Q: The target is a DUF1232 domain-containing protein: MRRSGSTMRRRLVRIFDRGRETIDQEGIRSALHRAGRTIGELERKGIPDVLRKIWEDVRDMYALLRDSLAGRYSVPFRTIAAIAVTLLYLANPLDLIPDFIPGVGYIDDVFIVTLCLRFIATDLQAYRRWRSKQEGAEGS

The starting binder is this nanobody: DVQLVESGGGLVQPGGSLRLSCAASESIDDIDPLAWYRQGPGEQRELVAVILIYDITFYADSVKGRFTISRDNAKNMVYLLMSNLRPEDTAVYYCNRYGEDPWGQGTQVTVSS

Computed backbone of the complex, before any changes:
Amino acid sequence: MRRSGSTMRRRLVRIFDRGRETIDQEGIRSALHRAGRTIGELERKGIPDVLRKIWEDVRDMYALLRDSLAGRYSVPFRTIAAIAVTLLYLANPLDLIPDFIPGVGYIDDVFIVTLCLRFIATDLQAYRRWRSKQEGAEGS
Amino acid sequence: DVQLVESGGGLVQPGGSLRLSCAASESIDDIDPLAWYRQGPGEQRELVAVILIYDITFYADSVKGRFTISRDNAKNMVYLLMSNLRPEDTAVYYCNRYGEDPWGQGTQVTVSS
């Protein structure tokens, strides 16, 4: 294992791709639980500045995962897996930056969220539209 | 397969400014981290600045408040505006996709009184 033998970018892409290809139902449920704790903690303590611009996206990914597991909304498993891996990484980030610069762990977080956002773009957009209708509709 | 070519380096006095440029051979619209690194004499290459989605930026503590990373996706350009330069900023500066091989030739910045 090495940091100098492969790029940080390629390692994060590999983590995302392999994670979403191998994650099982227990990992997905763990992602929901751990992400809920981490999101709650950051919202109480204050969201780091670098995460602020993507925070709505993170919450929407969490909400989509939660609604999907609760049976309220349906998306392909590939979308569930991508979100779960991303949220697990956010809840337990690894320092993959070879220089050990303070604060660089959030770079990895922003990047893996970016990979997920691009991968799930269509499904996330559809989910946001669906959720907006639910909020605007009177009781069914 | 994106090639990144650095330019804009030079000799500057302490307190001076320089803007480094990085020309990309292809579109950088779907960007992954784009970054500036530097390598001083006898030192390991170190991360200086990163730009991510929504123009989220990160800076090494040693340059925070003095350097600004930016990009122009329409021109396929990444920039590093360096202000209040110090002798310890002397290095070869590299533009890179967050550590991805291969590296360009870099551009030399020399801060000397």

A: All structures and outcomes here are computed rather than measured, so experiments might show different effects on binding.

Q: What does I31F/I56Y/F58Y do to the binder?

A: Ile31 in CDR1 grazes target Arg118. In CDR2, Ile56 rests against target Lys53 and Val110, and Phe58 against Ile107. The candidate ranks lower, so the parent sequence stays. Phe31 covers target Thr114, Leu117 and Arg118, Tyr56 trades Val110 for target Val50, and Tyr58 adds Val104. No single mutation can be blamed.

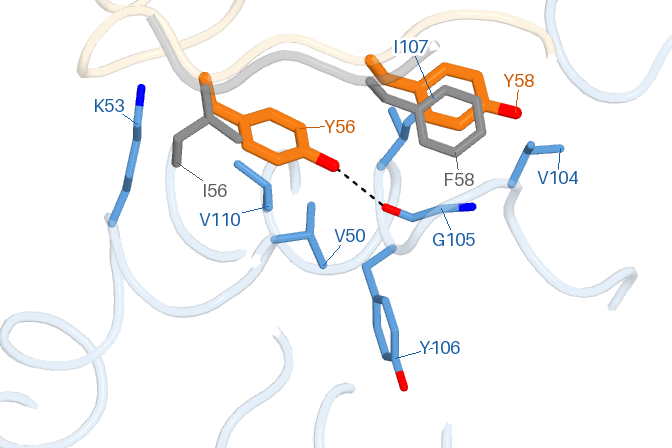
F58Y and I56Y near target Val50, Lys53, Val104 and Ile107, with old side chains gray, new ones orange and target residues blue. Throughout, dashed lines are the polar contacts of just the one model drawn; the text follows the consensus of the predictions, so the two can differ.

Q: What about D32Y?

A: Binder Asp32 forms a salt bridge with target Arg118. The mutation is a large predicted loss and is dropped. No reliable pose emerges, possibly because a bulky, neutral ring cannot replace the charge pair.

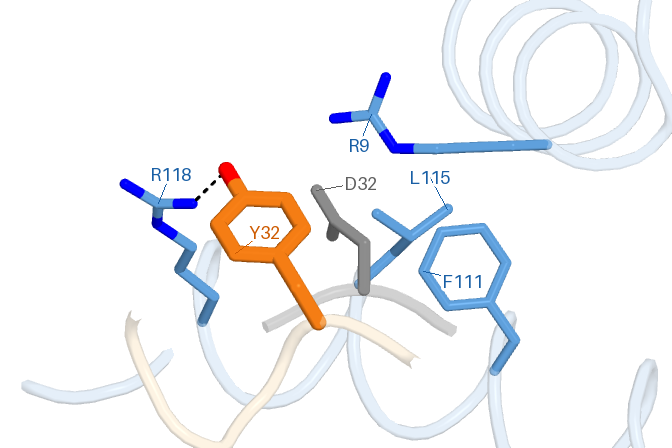
D32Y beside target Arg9, Phe111 and Arg118.

Q: How does Y54W fare?

A: Tyr54 in CDR2 lies against target Lys53 and Ile54 and hydrogen-bonds to Asp57. Tryptophan is predicted to weaken binding and is not kept. It retains Ile54 and makes a backbone hydrogen bond with Lys53, but the Asp57 bond disappears, as does binder Asp32's salt bridge. The tyrosine hydroxyl probably matters.

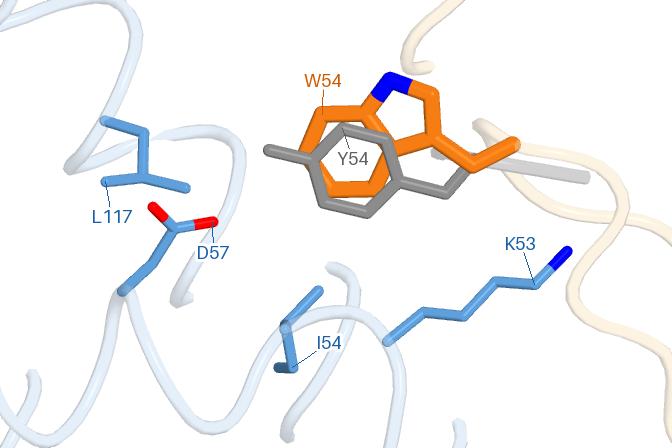
Y54W with target Lys53, Ile54 and Asp57.

Q: And R97D, in CDR3?

A: Binder Arg97 sits near another positive charge, target Arg9. Reversing its charge is computed to be strongly unfavorable, so arginine stays. The model cannot place this candidate with confidence, and the contacts do not explain why removing an apparent repulsion costs so much.

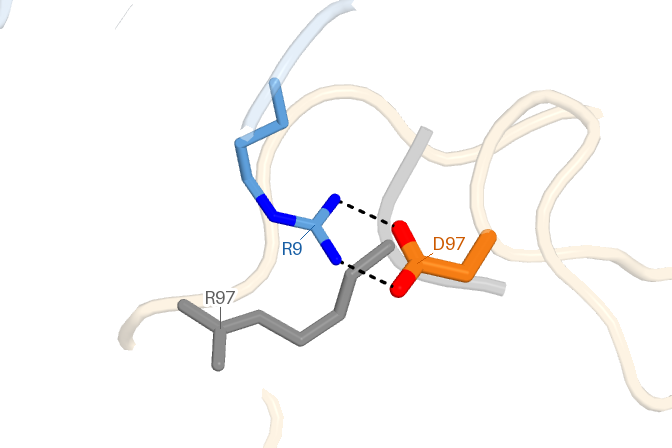
R97D next to target Arg9.

Q: What happens with I31Y?

A: Binder Ile31 has only its glancing contact with target Arg118. This candidate ranks higher and becomes the parent sequence. Tyr31 lies across target Thr114, Leu117 and Arg118, with a backbone hydrogen bond to the arginine. Binder Asp29 gains a salt bridge to Arg118, while Asp30 loses its backbone bond there and Leu52 leaves target Phe111. Fuller coverage of this helix plausibly outweighs those losses.

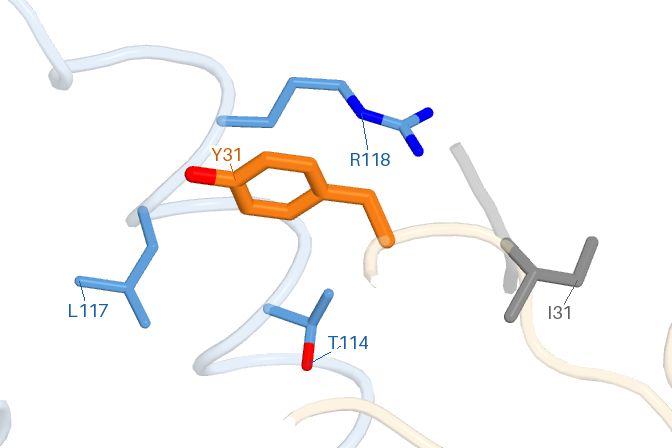
I31Y against target Thr114, Leu117 and Arg118.

Q: Does I53L change anything?

A: Binder Ile53 leans on target Thr114. The candidate ranks about level, so the parent sequence stands. Leu53 only brushes target Ile54, Thr114 and Leu117, suggesting that close packing here contributes little.

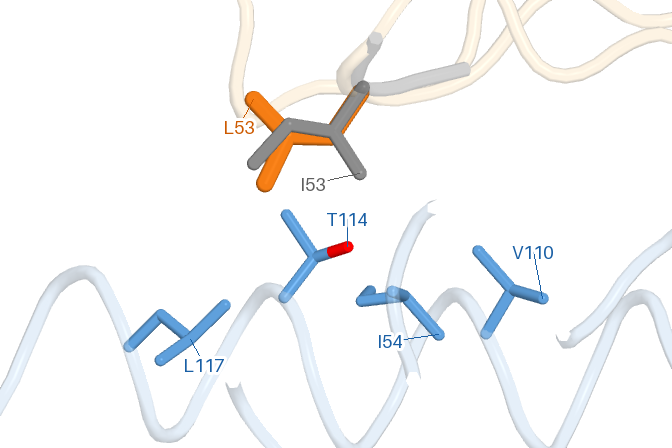
I53L among target Ile54, Thr114 and Leu117.

Q: What comes of P33A/L52F/G99R?

A: Binder Pro33 touches target Phe111, Leu52 touches Val110, and Gly99 skims Gly5 and Ser6. The combination is a predicted gain and is carried forward. In a shifted pose, Ala33 keeps Phe111, and Phe52 spans target Ile107, Val110 and Phe111. Arg99 lies against target Arg9, bonds to it backbone to backbone, and forms a salt bridge with Asp108. Binder Tyr31 loses its backbone bond. The Phe52 ring may fill the hydrophobic patch better, but this candidate cannot separate the mutations.

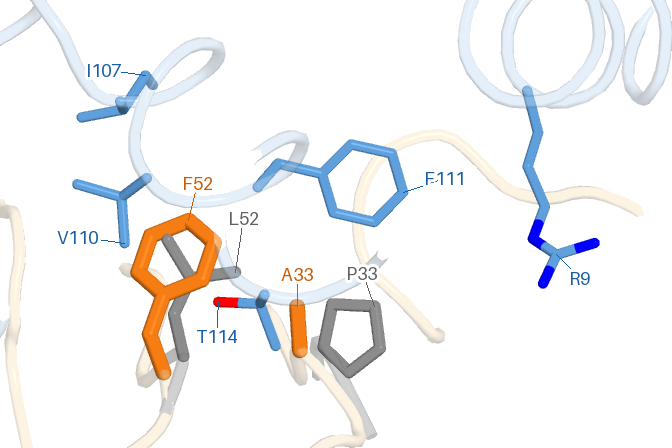
L52F and P33A by target Ile107, Val110 and Phe111.

Q: How about D29L?

A: Binder Asp29 now pairs with target Arg118. Leucine is computed to be unfavorable and is set aside. It finds no lasting contact, and binder Asp32 also loses its bridge to Arg118. The acids may work together to hold CDR1 in place.

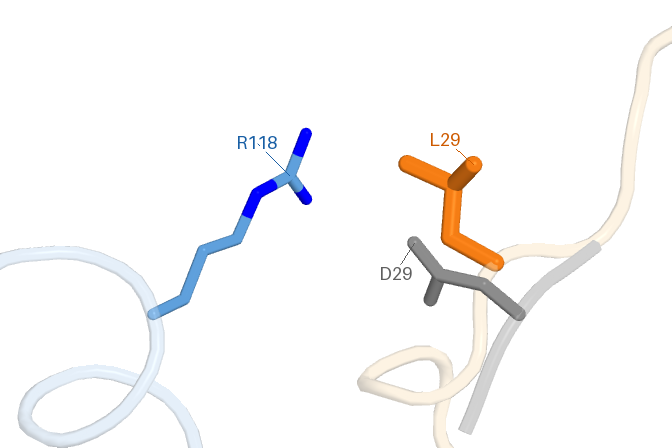
D29L near target Arg118.

Q: What does D101Y do?

A: Asp101 in CDR3 lightly contacts target Ser4 and Ser6. By the model, this candidate is less likely to bind, so aspartate remains. Tyr101 reaches target Thr7, but binder Tyr31 loses Thr114 and Ile56 loses target Val50. Accommodating the ring may disturb packing elsewhere.

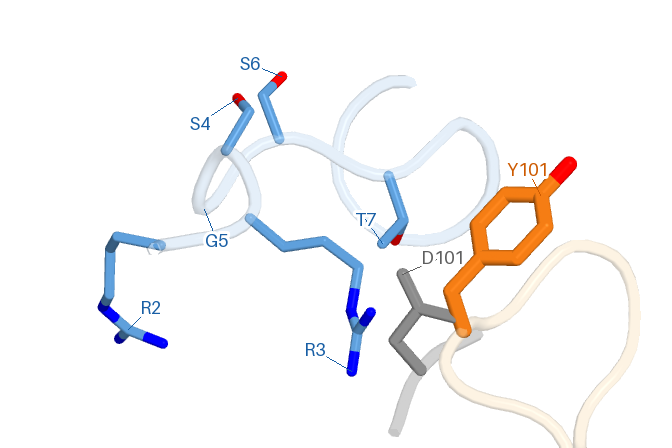
D101Y beside target Ser4, Ser6 and Thr7.

Q: And D29Y/Y54D/R97H?

A: Binder Asp29 bridges to target Arg118, Tyr54 engages Lys53, Ile54 and Asp57, and Arg97 neighbors Arg9. The candidate ranks far lower and is discarded. The pose moves, and although His97 meets Arg9, neither Tyr29 nor Asp54 holds a steady contact. Losing the bridge and offering an acid to target Asp57 could both contribute.

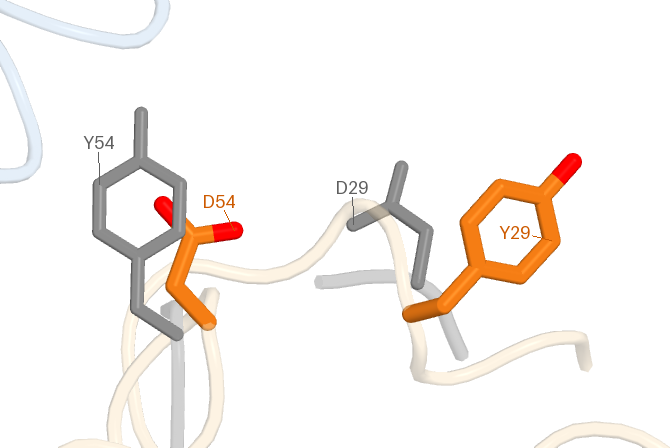
Y54D and D29Y, with the old binder laid onto the new pose and no target residue close enough to draw.

Q: What is the effect of R99G?

A: Binder Arg99 has its packing and backbone bond with target Arg9, plus the Asp108 salt bridge. Restoring glycine is predicted to strengthen binding, giving a new parent sequence. Gly99 makes a backbone hydrogen bond with target Ser6, binder Arg97 makes one with Arg9, and framework Tyr37 meets target Gly5. Glycine may let CDR3 settle more comfortably. The earlier gain therefore appears to come from P33A/L52F, taken together.

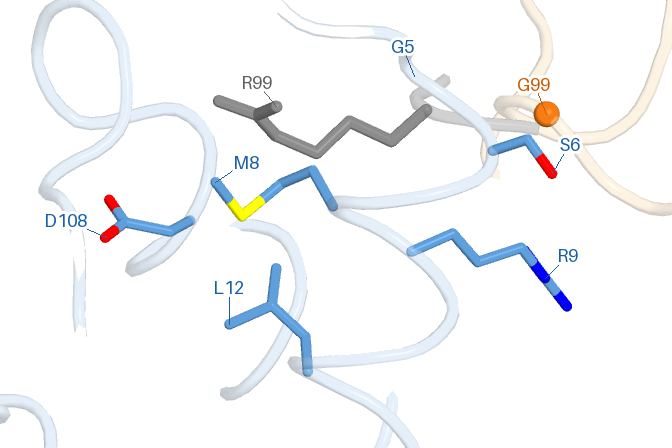
R99G with target Ser6, Arg9 and Asp108.

Q: Where does F58L land?

A: Binder Phe58 now contacts the target's Val50, Tyr106, Ile107 and Val110. Leucine brings a large predicted loss and is not adopted. It keeps only target Val50 and Ile107, so this broad hydrophobic surface seems to need the reach of a ring.

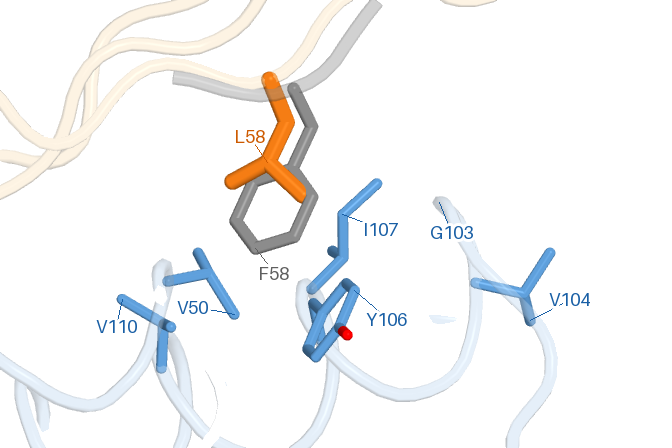
F58L among target Val50, Tyr106, Ile107 and Val110.

Q: What about Y31F?

A: Binder Tyr31 covers target Thr114, Leu117 and Arg118. Removing its hydroxyl is predicted to weaken binding sharply, so tyrosine stays. Phe31 hardly reaches Arg118, and binder Asp29 loses its salt bridge. The hydroxyl may help orient the loop, though phenylalanine does cover this site in I31F/I56Y/F58Y, so its placement seems to depend on context.

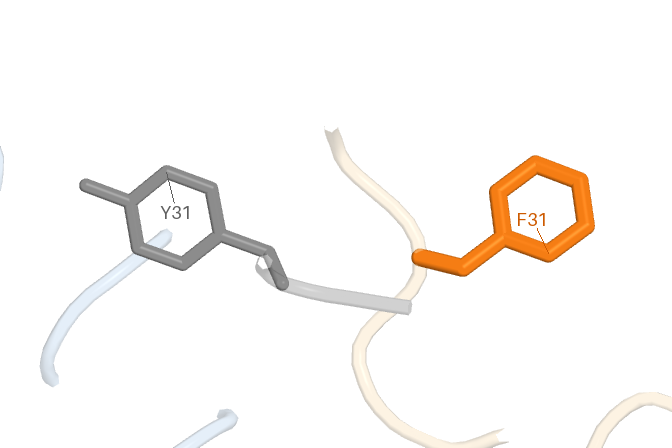
Y31F, with the old binder overlaid on the new pose and no target residue within drawing range.

Q: How does V50M turn out?

A: The binder's Val50, in CDR2, touches target Ile107. Methionine ranks lower and is left out. It still touches Ile107, while the backbone bond to target Arg9 passes from binder Arg97 to Tyr98. The contacts offer no clear cause, though a longer side chain may fit less well.

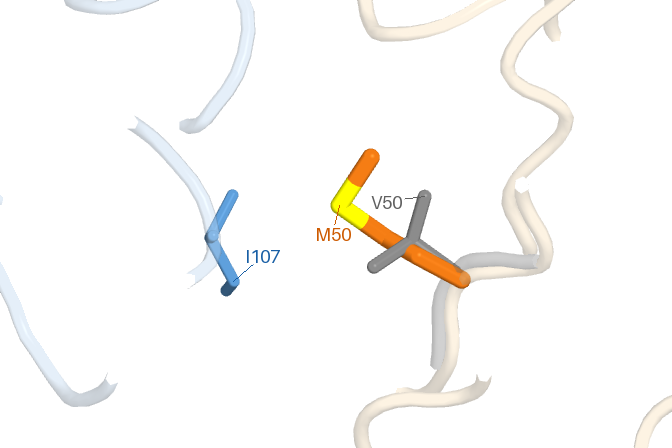
V50M against target Ile107.

Q: What follows from D29S/D32E/Y98R?

A: Binder Asp29 and Asp32 both pair with target Arg118, and Tyr98 in CDR3 rests on target Ile107 and Phe111. The model finds this candidate much less likely to bind, and the parent sequence is retained. No dependable pose results. Disturbing the acids and bringing a charge to a hydrophobic patch are both plausible causes.

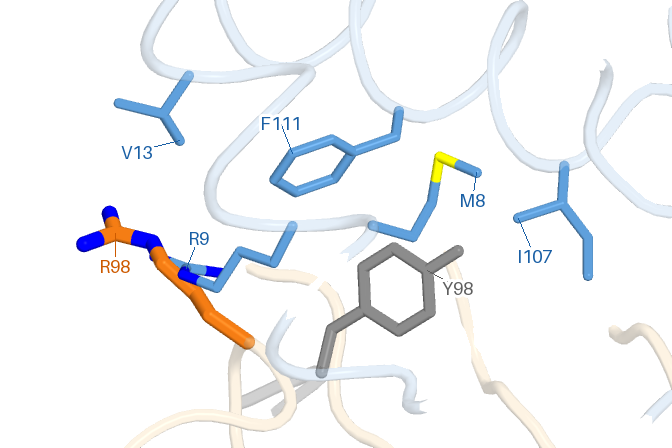
Y98R, laid onto the earlier design's pose, near target Arg9, Ile107 and Phe111.

Q: And Y31G?

A: The ring of binder Tyr31 spans target Thr114, Leu117 and Arg118. Glycine is computed to be highly unfavorable and is rejected. It merely grazes Thr114 and Arg118, and CDR3 loses its backbone bonds to target Ser6 and Arg9. Tyrosine's packing may steady the interface beyond its own loop.

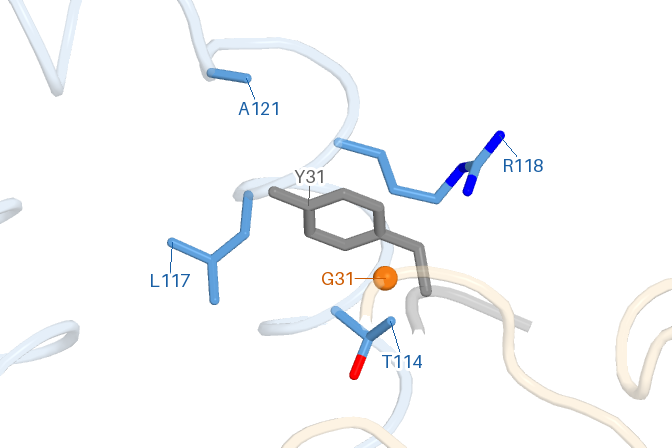
Y31G by target Thr114, Leu117 and Arg118.

Q: What does V50Y give?

A: Binder Val50 sits against target Ile107. Tyrosine ranks far lower, so valine stays. The model settles on no trustworthy pose. Taken with methionine, this suggests that the position has little room for larger side chains.

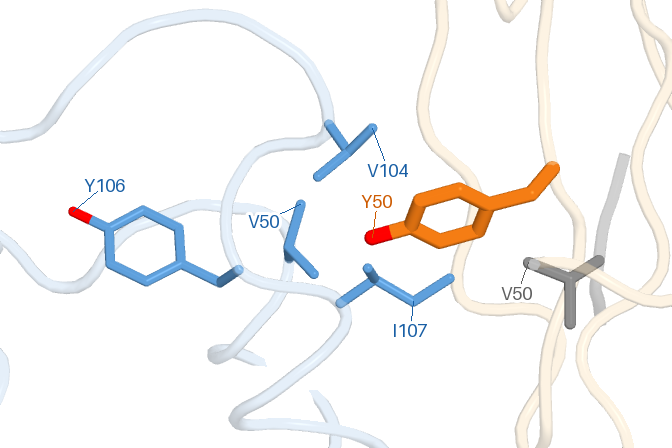
The binder's V50Y near target Val104, Tyr106 and Ile107.

Q: How does F52V/G99M/D101E compare?

A: Binder Phe52 covers target Ile107, Val110 and Phe111, Gly99 bonds to Ser6, and Asp101 now forms a salt bridge with Arg10. The result is a large predicted loss, and none of the mutations is kept. Val52 retains only Val110, and Glu101 lacks the bridge. Met99 contacts target Gly5, Met8, Arg9 and Phe111, but binder Arg97 loses its backbone bond. Reduced packing at 52 and a disturbed CDR3 may share responsibility.

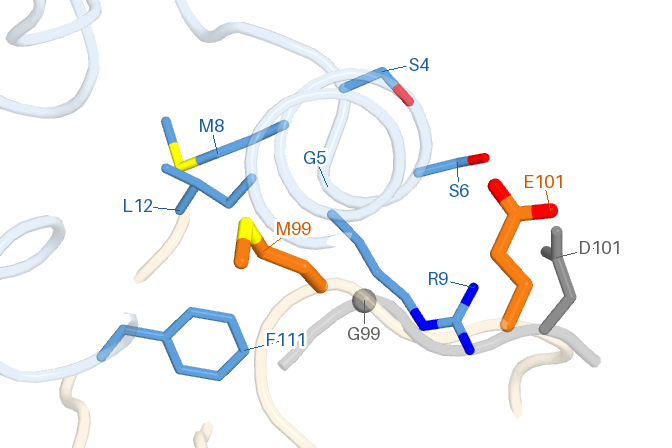
G99M and D101E near target Ser4, Ser6, Met8, Arg9 and Phe111.

Q: Which design is best overall?

A: It carries I31Y/P33A/L52F, ranks far higher than the start and has a confidently predicted interface: DVQLVESGGGLVQPGGSLRLSCAASESIDDYDALAWYRQGPGEQRELVAVIFIYDITFYADSVKGRFTISRDNAKNMVYLLMSNLRPEDTAVYYCNRYGEDPWGQGTQVTVSS

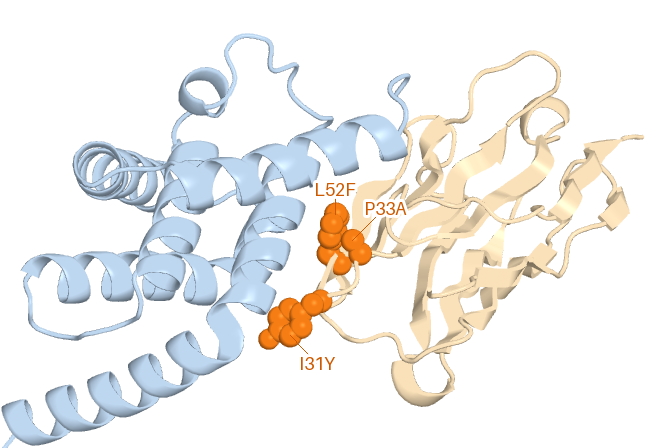
The final complex, with the target pale blue, the binder pale orange and the side chains from I31Y/P33A/L52F as orange spheres.

Q: What does this target want from a binder?

A: The predictions favor hydrophobic cover over target Ile107, Val110 and Phe111, supplied by the binder's aromatic Phe52, Phe58 and Tyr98 alongside compact Ala33 and Val50. Around target Arg118, they favor aspartates at binder positions 29 and 32, with tyrosine specifically at 31. Binder Tyr54 provides a hydrogen bond to target Asp57. In CDR3, Arg97 and Gly99 make backbone hydrogen bonds with the target's N-terminal stretch, while Glu100 and Asp101 pair with its Arg9 and Arg10.

The predictions argue against removing the binder's acids at 29 or 32, enlarging 50 or 99, shrinking the rings at 31 or 58, placing tryptophan at 54, or reversing the charge at 97. An added contact, even a salt bridge, seems worthwhile only when the rest of the interface accommodates it.